# Side-chain preferences of a nanobody modelled against FliT

The target is the flagellar protein FliT from Psychromonas, possibly a single domain of it. Its site is a helical surface with both aliphatic and polar side chains.

Target sequence: MNNIKAKLEQIFEFEKELNILLDEEDYESFKQQQDLFAAQLKDFLKKYSQAELNEEITQLKRLDDLVEKLRERADIDAKKLKAQSLKMQRNKSKINAYK

Starting nanobody (VHH): DVQLVESGGGLVQPGGSLRLSCAASGRTDILYVEGWFRQAPGKEREFIGAILLPTGFVYYAVSEKGRFTISRDNSKNTLYLQMNSLRPEDTAVYYCAAALRSGSEEDENEYDYWGQGTLVTVSS

Modelled complex:
């Protein structure tokens, strides 16, 4: 049965899985799954009529907030990794200078 | 410090079509919602529809009868309003607006930035 509510539930579960990948610091899997999530969301918005989507406005607004929160979380993690990499580069430079 | 500029308004015959554009510039990365409103002479400003930027979901005013379509080109930061089967009653100044937060998208007071408006006249 091609039920919009069932498909939305699948998208919500996918969003939860993305958060779990961030919890596990599995950033390679996260990036790959994020691309699949974006494609699935795009296909969902094209598959259903505007009337069908409007009937689910409350859940779509909830999903919208979750997607924004996920992007903010991923951005924070990316900045943390960049800062750690920069620290490692500085430490390498100091060690080489003493040799 | 977002700037919105509408274009594409003009004179069109009943039954005709017109596409309005709203180019956004500045710190557009902070926007959450973009919407279209219109104001006919002597009437209150009326909500047409909005796009929720995180997901790309578009929704329309309950009164909308399916003649208008909202879309966005994210690479150009440009919002569109495609208007088909235009009637004299559609004559109005059309505004685009943007908001920094989720809220009641139908409430014009929830929008932080506004364009100057573009006039659409539907007449024989």
């Amino acid at each position: 049965m091609n039920n919009i509510k069932a498909k939305l539930e699948q998208i919500f579960e996918f969003e939860k899985e993305l958060n779990i990948l961030l919890d596990e610091e599995d950033y390679e899997s996260f990036k790959q799954q994020q691309d699949l999530f974006a494609a699935q969301l795009k296909d969902f918005l094209k598959k259903y009529s505007q009337a069908e989507l409007n009937e689910e406005i409350t859940q779509l607004k909830r999903l919208d907030d979750l997607v924004e929160k996920l992007r903010e979380r991923a951005d924070i993690d990316a900045k943390k990794l960049k800062a750690q990499s920069l620290k490692m580069q500085r430490n390498k430079s100091k060690i080489n200078a003493y040799k | 410090d977002v700037q919105l500029v509408e274009s594409g308004g003009g004179l069109v015959q009943p039954g005709g079509s017109l596409r309005l554009s709203c180019a956004a510039s500045g710190r557009t990365d902070i926007l959450y919602v973009e919407g279209w409103f219109r104001q006919a002479p002597g009437k209150e400003r009326e909500f047409i529809g909005a796009i929720l930027l995180p997901t790309g979901f578009v929704y329309y005013a309950v009164s909308e009868k399916g003649r208008f379509t909202i879309s966005r080109d994210n690479s150009k930061n440009t919002l569109y309003l495609q208007m088909n089967s235009l009637r004299p009653e559609d004559t109005a100044v059309y505004y685009c607006a943007a908001a920094l937060r989720s809220g009641s998208e139908e409430d014009e007071n929830e929008y932080d930035y506004w364009g100057q408006g573009t006039l659409v006249t539907v007449s024989s």

Numbering runs sequentially along each chain rather than by an antibody scheme. Structures and outcomes alike come from computational prediction, not from experiment. Each variant is compared with the parent sequence, the best design up to that point.

## 1. p.Leu52Arg/p.Thr55Leu

The double edit p.Leu52Arg/p.Thr55Leu ranks far worse. In the parent sequence, both CDR2 residues rest against target Asp64, and Thr55 also hydrogen-bonds to it while touching target Leu41, Leu63 and Val67. The variant cannot be placed reliably, and neither edit can be blamed alone.

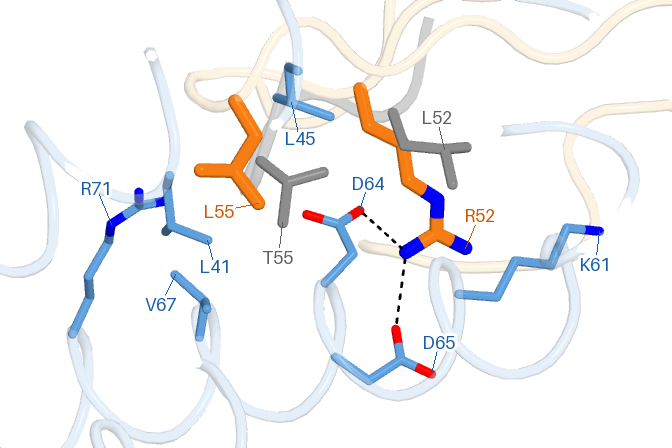
Binder edits p.Leu52Arg/p.Thr55Leu, with old side chains gray, new ones orange and target residues, including Leu41, Asp64 and Val67, blue. Here and below, any dashes link polar atoms that lie close in one sampled model; a bond that most other predictions lack is treated as absent in the text.

## 2. p.Thr55Glu

The edit p.Thr55Glu is predicted to destabilize the complex severely, leaving no dependable pose. Glutamate would put a negative charge among the target's aliphatic side chains and beside Asp64, probably adding repulsion to the cost of shedding water.

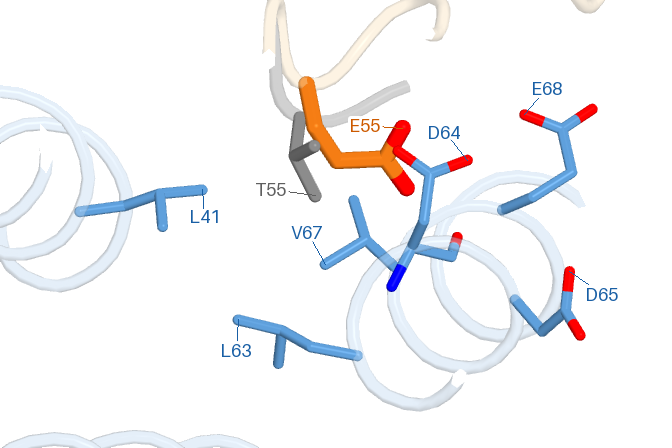
Binder edit p.Thr55Glu, overlaid on the parent pose, near target Leu41, Leu63, Asp64 and Val67.

## 3. p.Glu105Lys

With p.Glu105Lys, the modelled interface deteriorates sharply. Glu105 in CDR3 forms a salt bridge with target Lys61, and reversing its charge plausibly turns attraction into repulsion, although the variant's placement is too uncertain to show this.

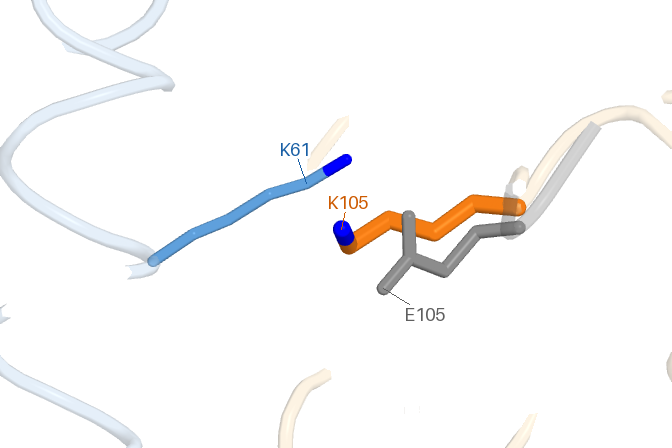
Binder edit p.Glu105Lys, overlaid on the parent pose, beside target Lys61.

## 4. p.Phe57Ile

The p.Phe57Ile variant ranks about level with the parent sequence, which is retained. The CDR2 phenylalanine lies against target Leu53, Ile57 and Leu60, whereas its replacement meets Leu45 and Leu60. Binder Tyr60 gains a backbone hydrogen bond to target Asn54, while binder Thr55 loses target Leu63. These changes may simply cancel.

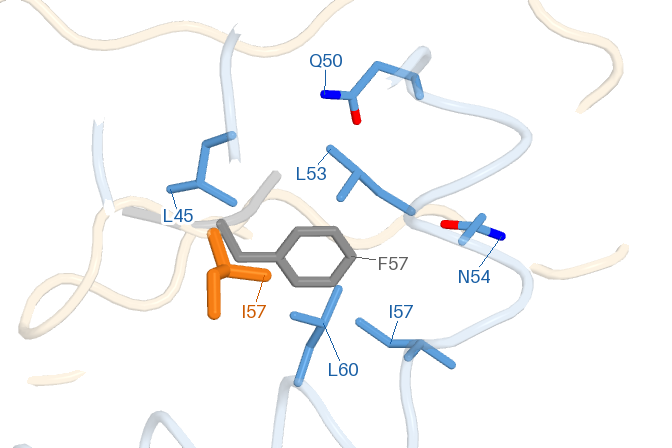
Binder edit p.Phe57Ile among target Leu45, Leu53, Ile57 and Leu60.

## 5. p.Pro54Ala

The edit p.Pro54Ala gives a better predicted binder and is carried forward. Alanine keeps this CDR2 position's contacts with target Asp64, Val67 and Glu68, but its backbone hydrogen-bonds to Asp64 rather than Arg71. Unlike proline, alanine has an amide hydrogen to donate, which may explain the gain.

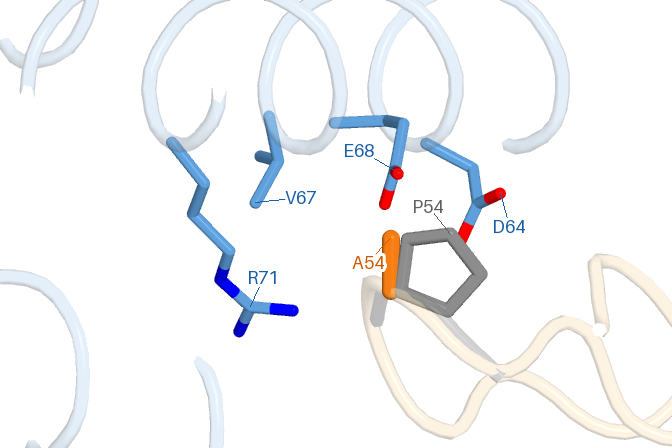
Binder edit p.Pro54Ala with target Asp64, Val67, Glu68 and Arg71.

## 6. p.Gly56Ile

The modelled interaction gets weaker with p.Gly56Ile. This CDR2 glycine only grazes target Leu45 and Asp64, and isoleucine only grazes Leu45, so the contacts explain little. The loop may need the backbone freedom of glycine.

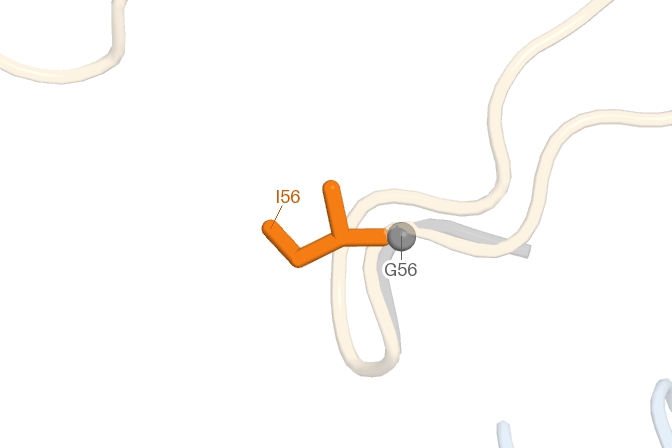
Binder edit p.Gly56Ile, with no target residue near enough to draw.

## 7. p.Phe57Trp

The p.Phe57Trp variant ranks worse. Tryptophan retains the contacts with target Leu53, Ile57 and Leu60 and adds Leu45, but binder Val58 loses its backbone hydrogen bond to target Gln50. The larger ring may displace the neighbouring backbone, outweighing the extra packing.

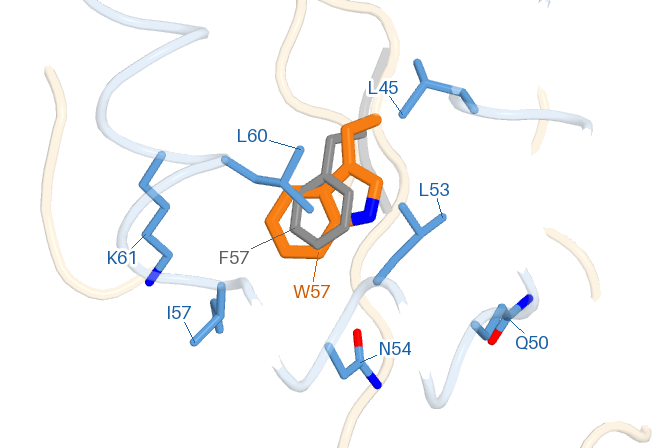
Binder edit p.Phe57Trp with target Leu45, Gln50, Leu53, Ile57 and Leu60.

## 8. p.Thr55Ile/p.Ser104Asp

Together, p.Thr55Ile/p.Ser104Asp are predicted to stabilize the complex greatly, and both enter the parent sequence. Ile55 gives up threonine's side-chain hydrogen bond to target Asp64, keeps the backbone one, and adds target Leu60 to its existing contacts. Position 104 in CDR3 makes no consistent contact before or after. Better filling of the hydrophobic patch is the likelier explanation, but the edits are not tested separately.

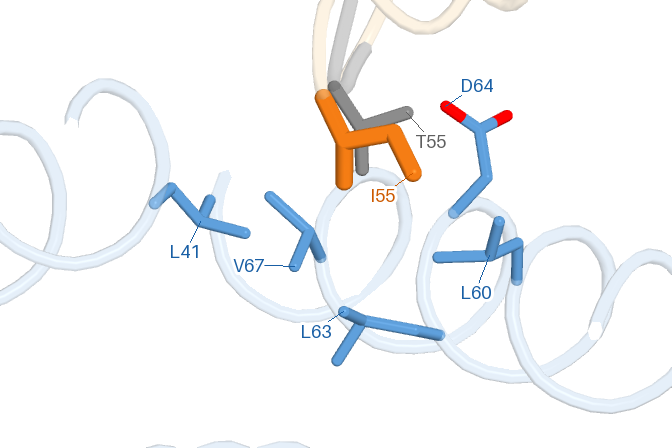
Binder edit p.Thr55Ile among target Leu41, Leu60, Leu63, Asp64 and Val67.

## 9. p.Ala54Arg

The edit p.Ala54Arg yields a far poorer predicted binder. Arginine gains a salt bridge with target Glu68 but approaches the positive target Arg71, and it lacks the backbone hydrogen bond that alanine makes to Arg71 in the current parent sequence. Repulsion and bulk probably cost more than the ion pair returns.

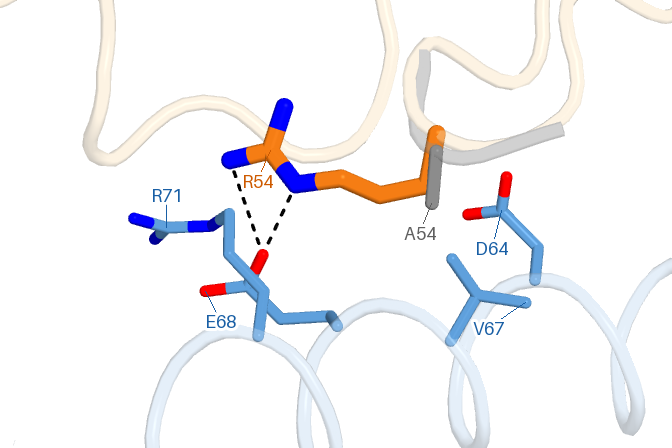
Binder edit p.Ala54Arg with target Asp64, Val67, Glu68 and Arg71.

## 10. p.Ile55Asn

The p.Ile55Asn variant ranks far worse and has no trustworthy placement. Asparagine is similar in size to isoleucine, but its amide is a poor partner for target Leu41, Leu60, Leu63 and Val67. This suggests that the position depends on nonpolar character.

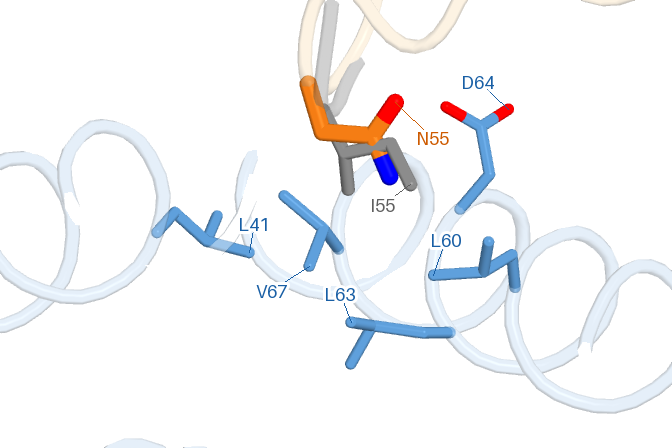
Binder edit p.Ile55Asn, overlaid on the parent pose, near target Leu41, Leu60, Leu63 and Val67.

## 11. p.Ser102Arg

The modelled interface improves with p.Ser102Arg, which is kept. Serine at this CDR3 position has no lasting contact, whereas arginine lies against target Asp64 and Asp65 and forms salt bridges with both. Its length and charge appear to engage acidic residues beyond the reach of serine.

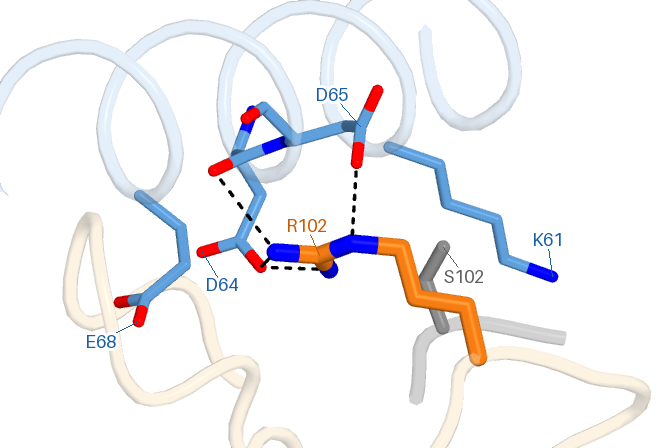
Binder edit p.Ser102Arg with target Lys61, Asp64, Asp65 and Glu68.

## 12. p.Leu52Ile

The edit p.Leu52Ile is predicted to destabilize the complex markedly. Leucine sits against target Lys61 and Asp64, while its isomer leaves the binding geometry unresolved. Branching nearer the backbone may disturb CDR2, but the contacts do not establish a cause.

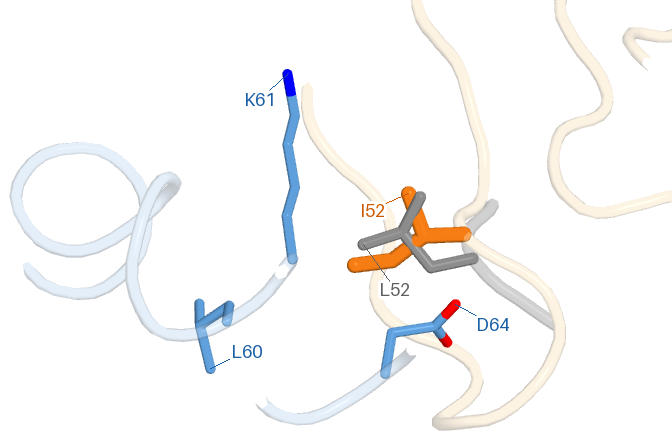
Binder edit p.Leu52Ile beside target Leu60, Lys61 and Asp64.

## 13. p.Tyr32Lys

With p.Tyr32Lys the modelled interaction gets stronger, and the variant becomes the parent sequence. Lysine preserves this CDR1 position's packing against target Glu68 and adds a salt bridge to it, a plausible source of the gain. Elsewhere, binder Leu52, Tyr59 and Arg102 pick up target Leu60, Asn54 and Lys61, respectively, while binder Ala54 loses target Val67.

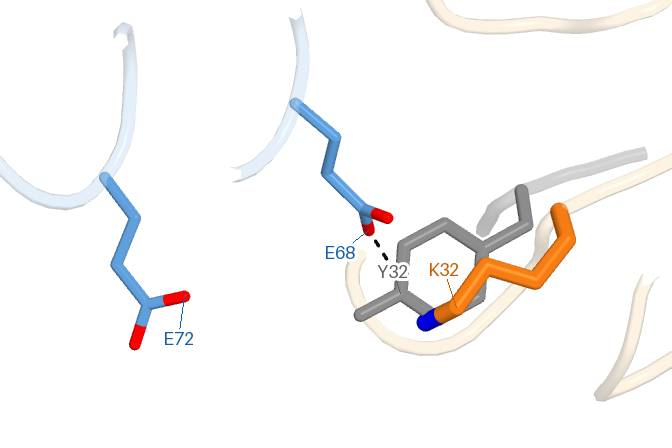
Binder edit p.Tyr32Lys with target Glu68 and Glu72.

## 14. p.Lys32Asn

The edit p.Lys32Asn ranks worse. Short, neutral asparagine loses the salt bridge and only brushes target Asp64 and Glu68. Binder Ala54 regains target Val67, and binder Leu52 loses target Leu60. The result supports a role for lysine's reach and charge.

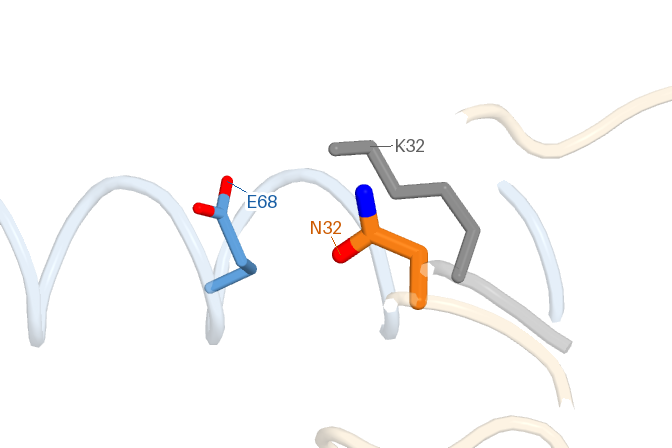
Binder edit p.Lys32Asn beside target Glu68.

## 15. p.Ala54Asp

The p.Ala54Asp variant is a poorer predicted binder. Aspartate keeps both backbone hydrogen bonds, touches target Val67 and pairs with target Arg71, but lies close to the acidic Asp64 and Glu68. With both charges nearby on the target, a side chain of either sign seems to meet repulsion here.

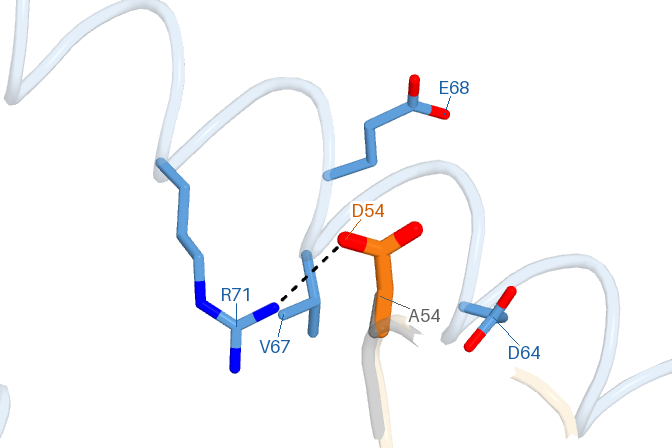
Binder edit p.Ala54Asp with target Asp64, Val67, Glu68 and Arg71.

## 16. p.Ile55Tyr/p.Arg102Tyr

Under p.Ile55Tyr/p.Arg102Tyr, the modelled interface deteriorates greatly. Tyr55 reaches target Leu45 and hydrogen-bonds to the Leu60 backbone, but loses Leu41 and Val67. Tyr102 hydrogen-bonds to target Asp64, where arginine in the parent sequence forms salt bridges with Asp64, Asp65 and Glu68. Binder Leu52 also loses target Leu60. Poorer fit and lost charge could both contribute, and their shares cannot be separated.

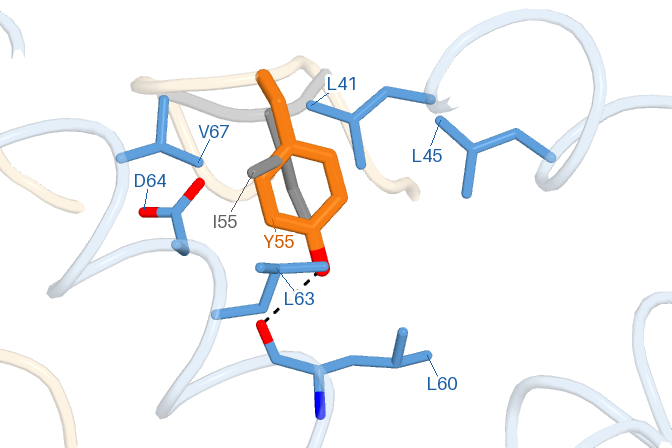
Binder edit p.Ile55Tyr among target Leu41, Leu45, Leu60, Leu63, Asp64 and Val67.

## The final design and what the predictions favor

The best design is variant 13, which carries p.Tyr32Lys/p.Pro54Ala/p.Thr55Ile/p.Ser102Arg/p.Ser104Asp. It ranks far better than the start, and its interface is predicted with confidence.

Final sequence: DVQLVESGGGLVQPGGSLRLSCAASGRTDILKVEGWFRQAPGKEREFIGAILLAIGFVYYAVSEKGRFTISRDNSKNTLYLQMNSLRPEDTAVYYCAAALRRGDEEDENEYDYWGQGTLVTVSS

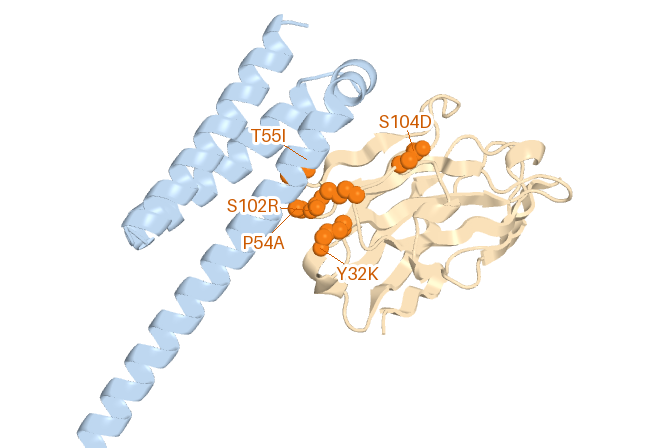
The final complex, with FliT pale blue, the nanobody pale orange and side chains that differ from the start as orange spheres.

The predictions favor a hydrophobic CDR2 core flanked by complementary charges. Binder position 55 is best served by isoleucine, against target Leu41, Leu60, Leu63 and Val67. Around it, the binder does best with leucine at 52, small neutral alanine at 54 and glycine at 56, while phenylalanine and isoleucine fare similarly at 57. Backbone hydrogen bonds tie this segment to target Gln50, Asp64 and Arg71. Long positive side chains at binder positions 32 and 102 suit the target's acidic patch of Asp64, Asp65 and Glu68, and a negative one at 105 suits target Lys61.

The predictions disfavor glutamate or asparagine at binder position 55, either charge at 54, isoleucine at 52 or 56, tryptophan at 57, asparagine at 32 and charge reversal at 105. A new salt bridge appears to help only when the surrounding target charges also suit it.